Ubiquitin-related modifier 1 is a small protein of the ubiquitin-like family, and our target is the version from the fungal order Sordariales.

Target sequence: MAPEPETMPISVDFLGGLDTLFSNKTSHTISLPLLNPSDSSPANVGFLISYLVKHHLKHPRTEFFVQDDGHLTPGILVLINEADWELEGEEECELKAGDKVVFVSTMHGG

Starting binder, 67 residues: MSEERNLRIRFPLLRKGDRVVLIVTVEDENGEEYYFKFKDEGLTFSSGDVSDEFIDWLYEIFLRLKQ

Predicted structure:
């Protein structure tokens, strides 16, 4: 059997309505490959987003989460271990085992 | 018998050069969490409603933490 790629646990929360795109589940534990299989670079937030779209997004309206180019839809707040990803390198921020990533949409209204 | 609503303020105040960001989490009486993001220009993200007075108070906190 081919060996499975090494993975690490990443905690992902979807708030503000984004949970409806991900099986109506707010909190996920993602077994994320340590390396991006496309270029063997260390897993970063951009890779996590593409991984979430490929394996976890369960809604036909993908534009609520990602744009056509694969980048996160503008207006979504992203926290990496409670820090705004804007200061951590955004998509290029490398992830480590046990990291917590939160996506918050402005669609939350009650 | 009097209960106060929980207010949680997370202060991942990060500075990279002149960029400073404050994220505030507010929990309402139903346990729902709302997020507010502050930068130099003021409030730049809000996922819920709170009074203008409360927003002004939070922005004052941001300005003091920034210094």
């Amino acid at each position: 059997m081919a060996p499975e790629p090494e993975t690490m646990p990443i905690s992902v929360d979807f708030l503000g309505g984004l949970d409806t795109l991900f099986s109506n589940k707010t909190s996920h534990t993602i077994s994320l490959p340590l390396l991006n299989p496309s270029d063997s670079s260390p897993a970063n937030v951009g890779f996590l987003i593409s991984y979430l779209v490929k394996h976890h997004l369960k809604h036909p309206r993908t534009e609520f989460f990602v744009q056509d180019d694969g980048h996160l839809t503008p207006g979504i707040l992203v926290l990496i271990n409670e820090a705004d990803w804007e200061l951590e390198g955004e998509e290029e921020c490398e992830l480590k085992a046990g990291d917590k990533v939160v996506f918050v949409s402005t669609m939350h209204g009650g | 018998m009097s209960e106060e609503r929980n207010l949680r303020i997370r202060f991942p105040l990060l500075r990279k050069g002149d960029r400073v960001v404050l994220i505030v989490t507010v929990e309402d009486e139903n346990g729902e969490e709302y997020y507010f993001k502050f930068k130099d220009e003021g409030l730049t993200f809000s996922s819920g409603d709170v009074s203008d007075e409360f927003i002004d108070w939070l922005y004052e906190i941001f300005l003091r933490l920034k210094q």

The target's site has a hydrophobic patch, formed by strand residues Leu15, Leu77, Leu79 and Val104, and an acidic stretch running from Glu82 and Asp84 in a loop to Glu86 in a helix. Every structure here, and every gain, loss or tie in binding, is a computational estimate. Each design makes swaps in the binder's parent sequence, meaning the best one so far.

Problem: Would glutamine in place of Arg19 and valine in place of Tyr35 likely weaken the binder's hold? Arg19 hydrogen-bonds to the target's Glu86 backbone, and Tyr35 covers its hydrophobic patch.

Solution: Yes, the predicted hold weakens, and no reliable pose emerges. Valine may be too small to cover the patch, though either swap could be responsible.

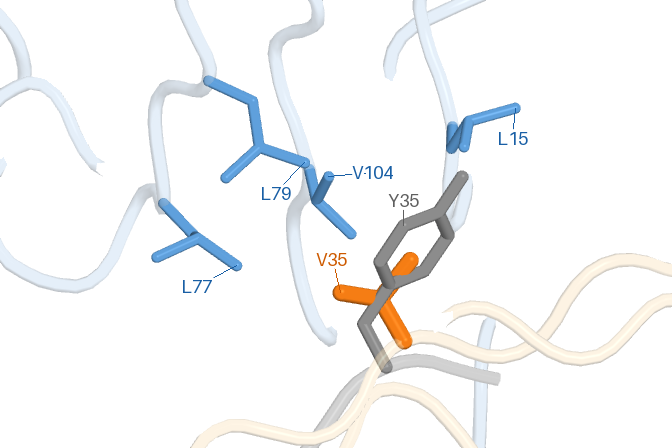
Valine (orange) in place of Tyr35 (gray), with target residues Leu15, Leu77, Leu79 and Val104 (blue). These views use one predicted model apiece and draw its polar contacts as dashes; the text goes by what most predictions agree on, which may be fewer bonds.

Problem: What comes of glutamate in place of Leu14, histidine in place of Arg19 and isoleucine in place of Val21? Leu14 touches the target's Ala83 and Leu87, Arg19 its Glu86 backbone, and Val21 its Asp84 and Leu87.

Solution: Predicted binding is essentially unchanged. Binder positions 14 and 19 lose steady contact, while Ile21 adds the target's Glu86 and Lys37 reaches its Leu77. Gains and losses may cancel.

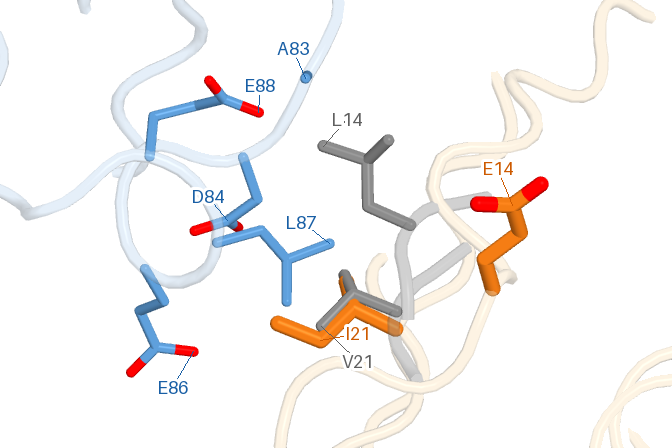
Isoleucine at 21 and glutamate at 14, with target Ala83, Asp84, Glu86 and Leu87.

Problem: Is binding kept, gained or lost with lysine in place of Arg19 and tyrosine in place of Lys37? Arg19 bonds to the target's Glu86 backbone, and Lys37 forms salt bridges with its Asp84 and Glu86.

Solution: Binding is likely to drop, and the pose is uncertain. Tyrosine cannot form salt bridges, a plausible cause, although both positions change.

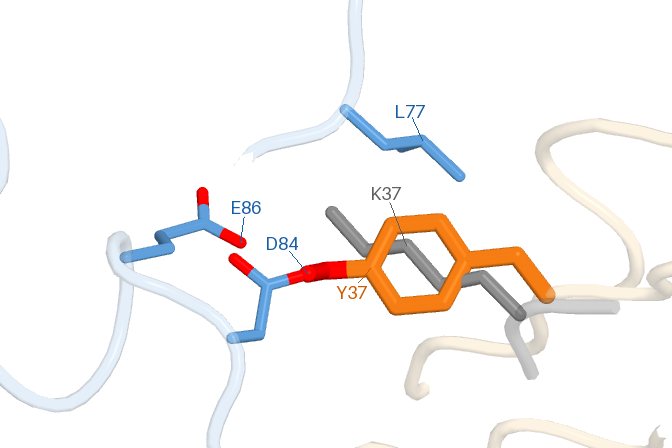
Tyrosine at 37, with target Leu77, Asp84 and Glu86.

Problem: Would the binder hold more firmly with tyrosine in place of Arg10, glutamate in place of Lys16 and glutamate in place of Ser46? The originals graze the target's Glu82, Leu87 and Thr106, respectively.

Solution: No, less firmly in the prediction, which finds no dependable pose. Together the swaps make the binder more negative, which may suit an acidic site poorly.

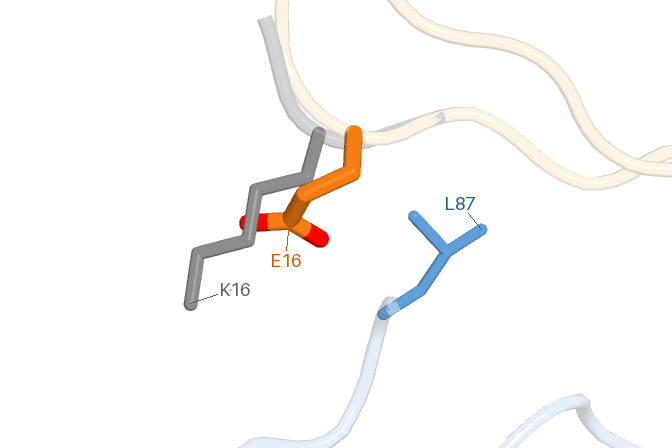
Glutamate at 16, laid onto the parent's pose, with target Leu87.

Problem: How does asparagine in place of Glu33, a strand residue without steady target contact, compare with the parent sequence?

Solution: Its predicted affinity is a close match. Asn33 also stays clear of the target. The binder's Leu14 loses the target's Leu87 and Arg19 loses its hydrogen bond, at no evident cost.

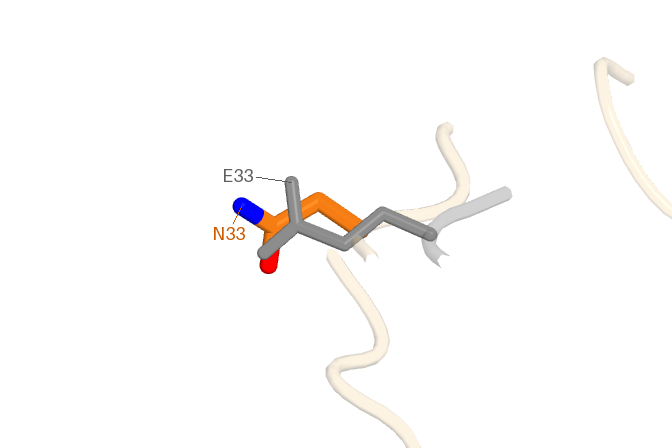
Asparagine at 33, with no target residue close enough to draw.

Problem: Would leucine in place of that same Glu33 likely loosen the hold?

Solution: Unlikely, as the computed hold stays about the same. Leucine finds no partner either, so this position seems to matter little for binding.

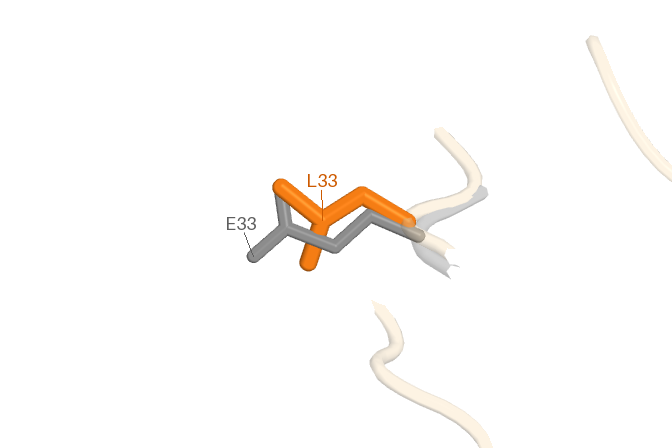
Leucine at 33, with no target residue close enough to draw.

Problem: What is the effect of isoleucine in place of Val21 alone? This second-strand valine rests against the target's Asp84 and Leu87.

Solution: Predicted binding improves, and this becomes the parent sequence. Ile21 keeps both contacts and adds the target's Glu86, while the binder's Leu14 reaches Asp84. Isoleucine retains valine's strand-friendly branching, and its extra carbon probably fills spare room. Its earlier companions, at 14 and 19, apparently masked the benefit.

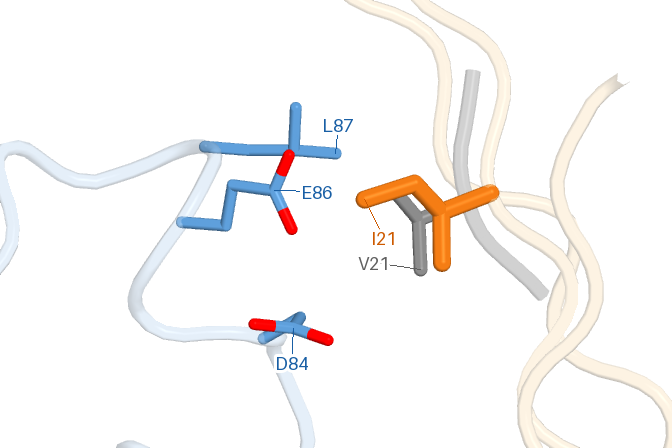
Isoleucine at 21, with target Asp84, Glu86 and Leu87.

Problem: Does leucine in place of Lys37, the third-strand partner of the target's Asp84 and Glu86, keep, gain or lose binding?

Solution: It is expected to lose a great deal, with no trustworthy pose. This single swap isolates Lys37, and suggests that a hydrocarbon side chain cannot replace a positive charge beside two carboxylates.

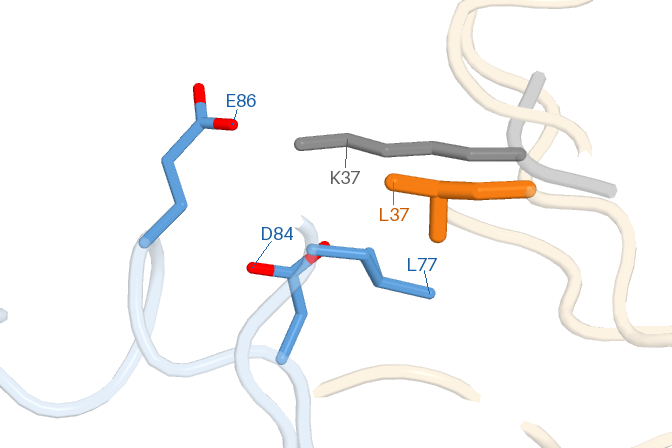
Leucine at 37, laid onto the parent's pose, with target Leu77, Asp84 and Glu86.

Problem: Would glutamine in place of Met1 and glutamate in place of Asp49 give a firmer hold? Both loop residues lack steady target contact.

Solution: No, the modelled hold is about as firm as before. Neither replacement engages the target, which probably explains the tie.

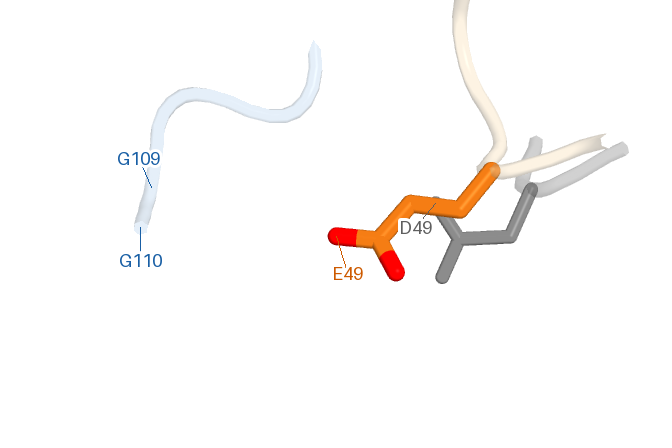
Glutamate at 49, with target Gly109 and Gly110.

Problem: How does the binder compare with alanine in place of Lys37, isoleucine in place of Phe45 and alanine in place of Asp49? Lys37 makes its salt bridges, Phe45 lies against the target's Leu77 and Val104 through Thr106, and Asp49 has no steady partner.

Solution: Predicted affinity falls far short of the parent's, and the pose is unresolved. Losing Lys37 could suffice, so the other swaps cannot be judged.

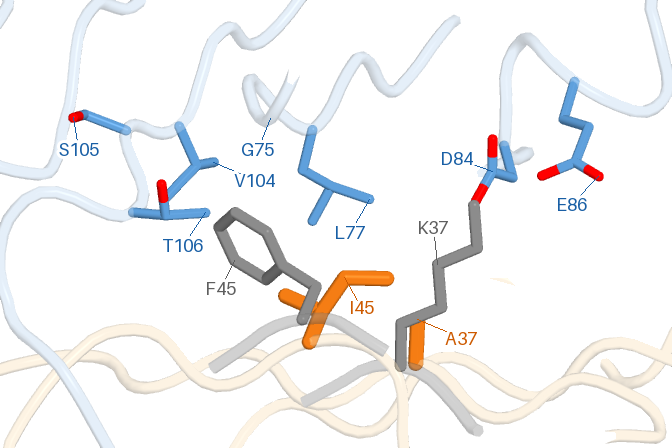
Isoleucine at 45 and alanine at 37, with target Leu77, Asp84, Glu86 and Val104 through Thr106.

Problem: Would glutamine in place of Leu14, valine in place of Thr44 and methionine in place of Leu58 likely compromise the hold? Leu14 touches the target's Ala83, Asp84 and Leu87, while the others make no steady contact.

Solution: Unlikely. The predicted hold tightens, and all three swaps enter the parent sequence. Gln14 still touches the target's Ala83 and hydrogen-bonds to the backbone of its Glu82 and Asp84. An amide suits exposed loop backbone, and Val44 and Met58 stay off the interface, but no design separates their contributions.

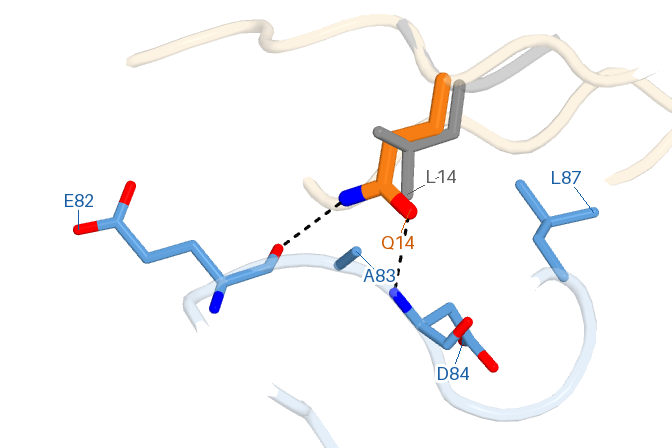
Glutamine at 14, with target Glu82, Ala83, Asp84 and Leu87.

Problem: What follows from tryptophan in place of Arg19 and leucine in place of Ser47? Arg19 bonds to the target's Glu86 backbone and leans on its Leu87, while Ser47 brushes its Val104 through Thr106 and His108.

Solution: Predicted binding is impaired. Trp19 only skims Arg19's partners, and the binder's Ile23 loses the target's Asp84. Leu47 settles against the target's Gly16 and Val104, apparently without making up the difference.

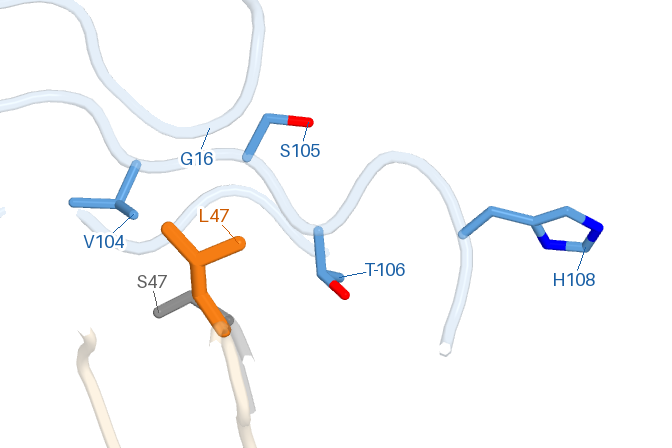
Leucine at 47, with target Gly16, Val104, Ser105, Thr106 and His108.

Problem: Is binding kept, gained or lost with tyrosine in place of Phe45? This fourth-strand ring touches the target's Gly75, Leu77 and Val104 through Thr106.

Solution: Binding is predicted to decline. Tyr45 hydrogen-bonds to the target's Val104 backbone and keeps Leu77 and Thr106, but packs less widely, even as the binder's Ile23 gains Leu77. The hydroxyl may push the ring out of a snug seat.

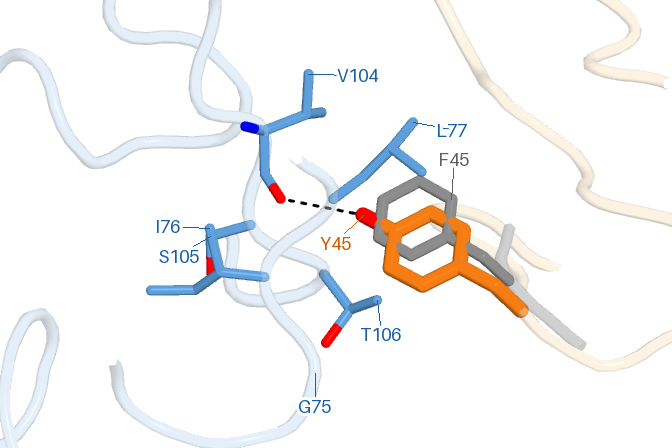
Tyrosine at 45, with target Gly75 through Leu77 and Val104 through Thr106.

Problem: Would lysine in place of Ile21 and lysine in place of Gly48 make the binder hold more firmly? Ile21 nestles against the target's Asp84, Glu86 and Leu87, and Gly48 grazes its His108.

Solution: No, far less firmly by computation, with no credible pose. Positive charge evidently does not help everywhere. Position 21 may need compact nonpolar packing, or the loop may need glycine's flexibility.

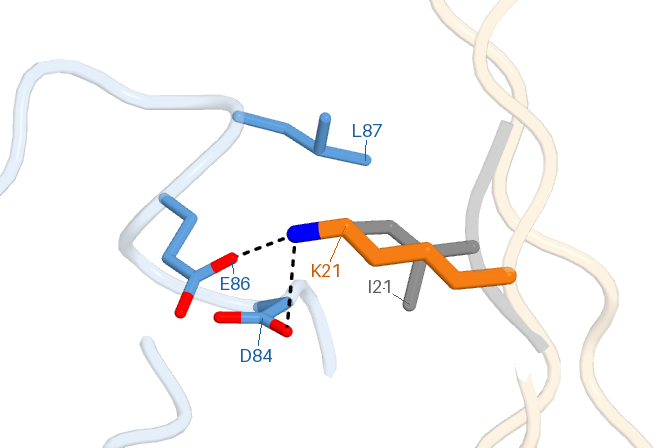
Lysine at 21, with target Asp84, Glu86 and Leu87.

Problem: How does serine in place of Lys39, a loop residue salt-bridged to the target's Glu86, compare with the parent sequence?

Solution: Predicted affinity is much the same. The bridge disappears, as do Arg19's hydrogen bond and Ile23's contact with the target's Asp84. Perhaps this bridge is dispensable while Lys37 still pairs with Glu86.

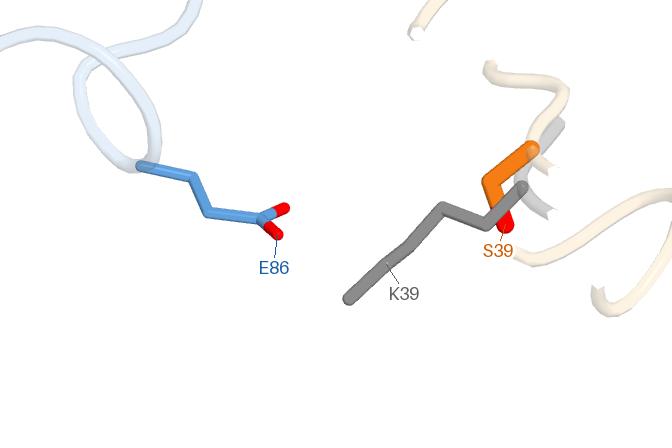
Serine at 39, with target Glu86.

Problem: Would asparagine in place of Arg15 and histidine in place of Phe45 likely weaken the hold? Arg15 brushes the target's Leu87, and Phe45 spans its Gly75, Leu77 and Val104 through Thr106.

Solution: Yes, the modelled hold weakens. Asn15 still brushes Leu87, but His45 keeps only Thr106, though the binder's Ser46 and Asp49 pick up the target's Met107. As with tyrosine, a more polar ring seems to fit poorly.

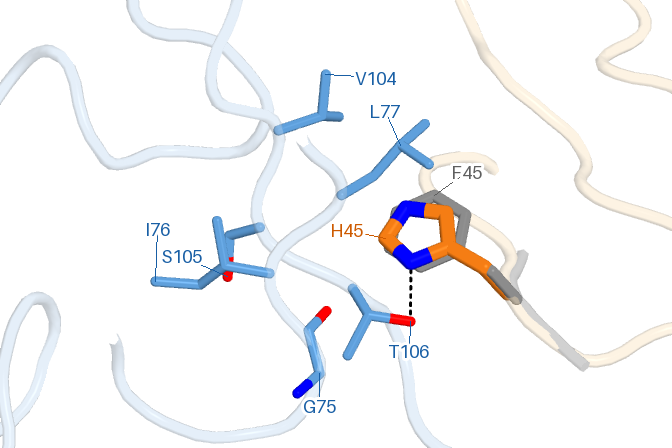
Histidine at 45, with target Gly75 through Leu77 and Val104 through Thr106.

Problem: What results from methionine in place of Lys37 and alanine in place of Ser46? Lys37 bridges the target's Asp84 and Glu86, and Ser46 grazes its Thr106.

Solution: Predicted binding is severely impaired, with no convincing pose. Methionine resembles lysine in shape but lacks its charge, again the likeliest explanation.

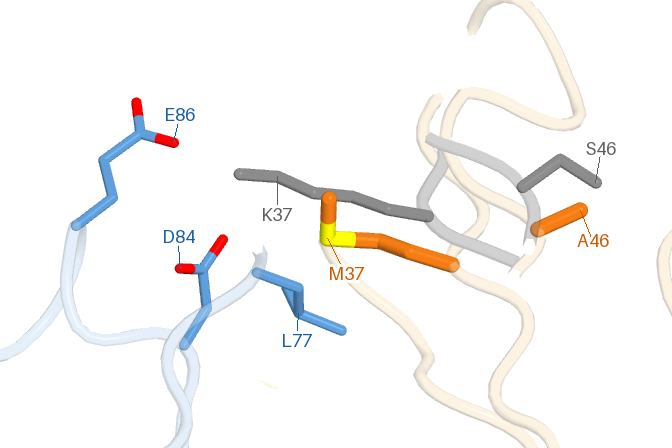
Methionine at 37 and alanine at 46, with target Leu77, Asp84 and Glu86.

Problem: Do lysine in place of Arg19 and glutamate in place of Lys37 keep, gain or lose binding? Arg19 meets the target's Glu86 and Leu87, and Lys37 its Asp84 and Glu86.

Solution: A loss is expected. Lys19 forms a salt bridge with the target's Glu86 and keeps Leu87, but Ile21 loses Glu86, and Glu37 sits near the like-charged Asp84. Repulsion probably hurts, while the new bridge may soften the blow.

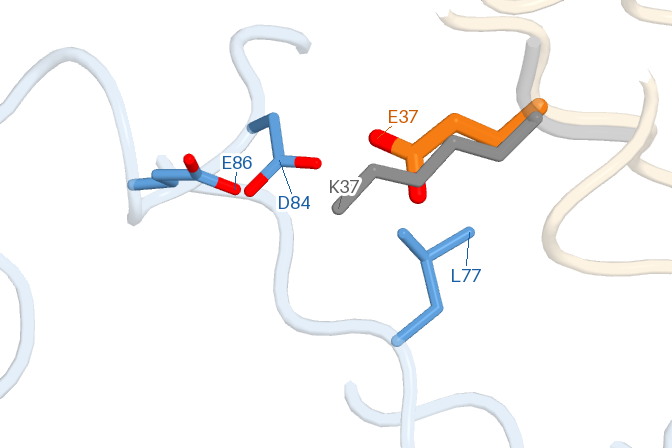
Glutamate at 37, with target Leu77, Asp84 and Glu86.

Problem: Would serine in place of Pro12 and glutamine in place of Ser46 give a firmer hold? Pro12, in the first strand, has no steady target contact, and Ser46 skims the target's Thr106.

Solution: Yes, a much firmer predicted hold, and both swaps are kept. Ser12 stays off the target and Gln46 still only skims Thr106. The binder's Lys37 gains the target's Leu77, while Ile23 loses Asp84. These contacts do not explain so large a gain. Removing proline may steady the strand, but neither swap is tested alone.

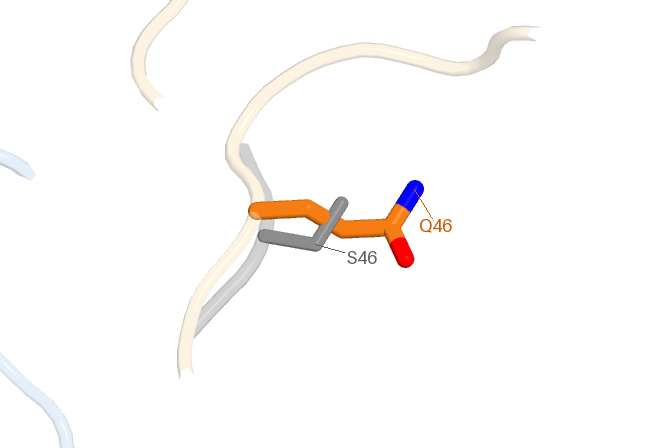
Glutamine at 46, with no target residue close enough to draw.

That design is the best overall, with a confidently modelled interface and far better predicted binding than the start. It carries Ser12, Gln14, Ile21, Val44, Gln46 and Met58.

Final binder: MSEERNLRIRFSLQRKGDRVILIVTVEDENGEEYYFKFKDEGLVFQSGDVSDEFIDWMYEIFLRLKQ

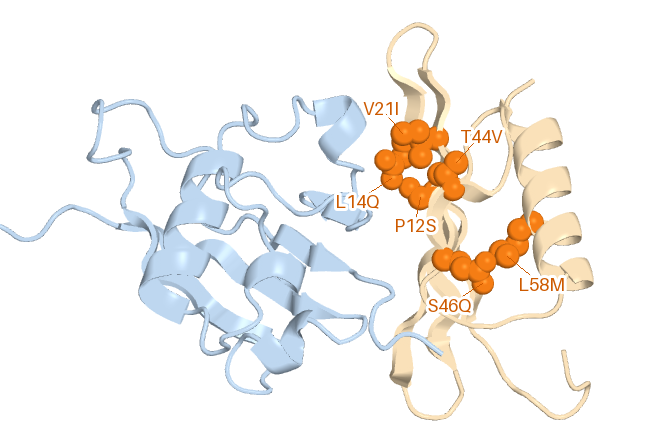
The final complex, with the target pale blue, the binder pale orange and the changed side chains as orange spheres.

For this target, the predictions favor aromatic cover for the hydrophobic patch and well-placed positive charge for the acidic stretch. The binder's Tyr35 and Phe45, helped by Ile23, supply the cover. Lys37 pairs with the target's Asp84 and Glu86, isoleucine at 21 packs beside them, and glutamine at 14 bonds to the loop backbone. Around the rim, the binder's Arg10 pairs with the target's Glu82, Lys16 and Arg19 bond to its helix backbone, and Lys39 adds a seemingly optional bridge.

The predictions argue most clearly against giving up the positive charge at binder position 37 or putting a more polar ring at 45. With less certainty, because those swaps come in groups, they also discourage shrinking Tyr35, placing a charge at 21, or making the rim more negative.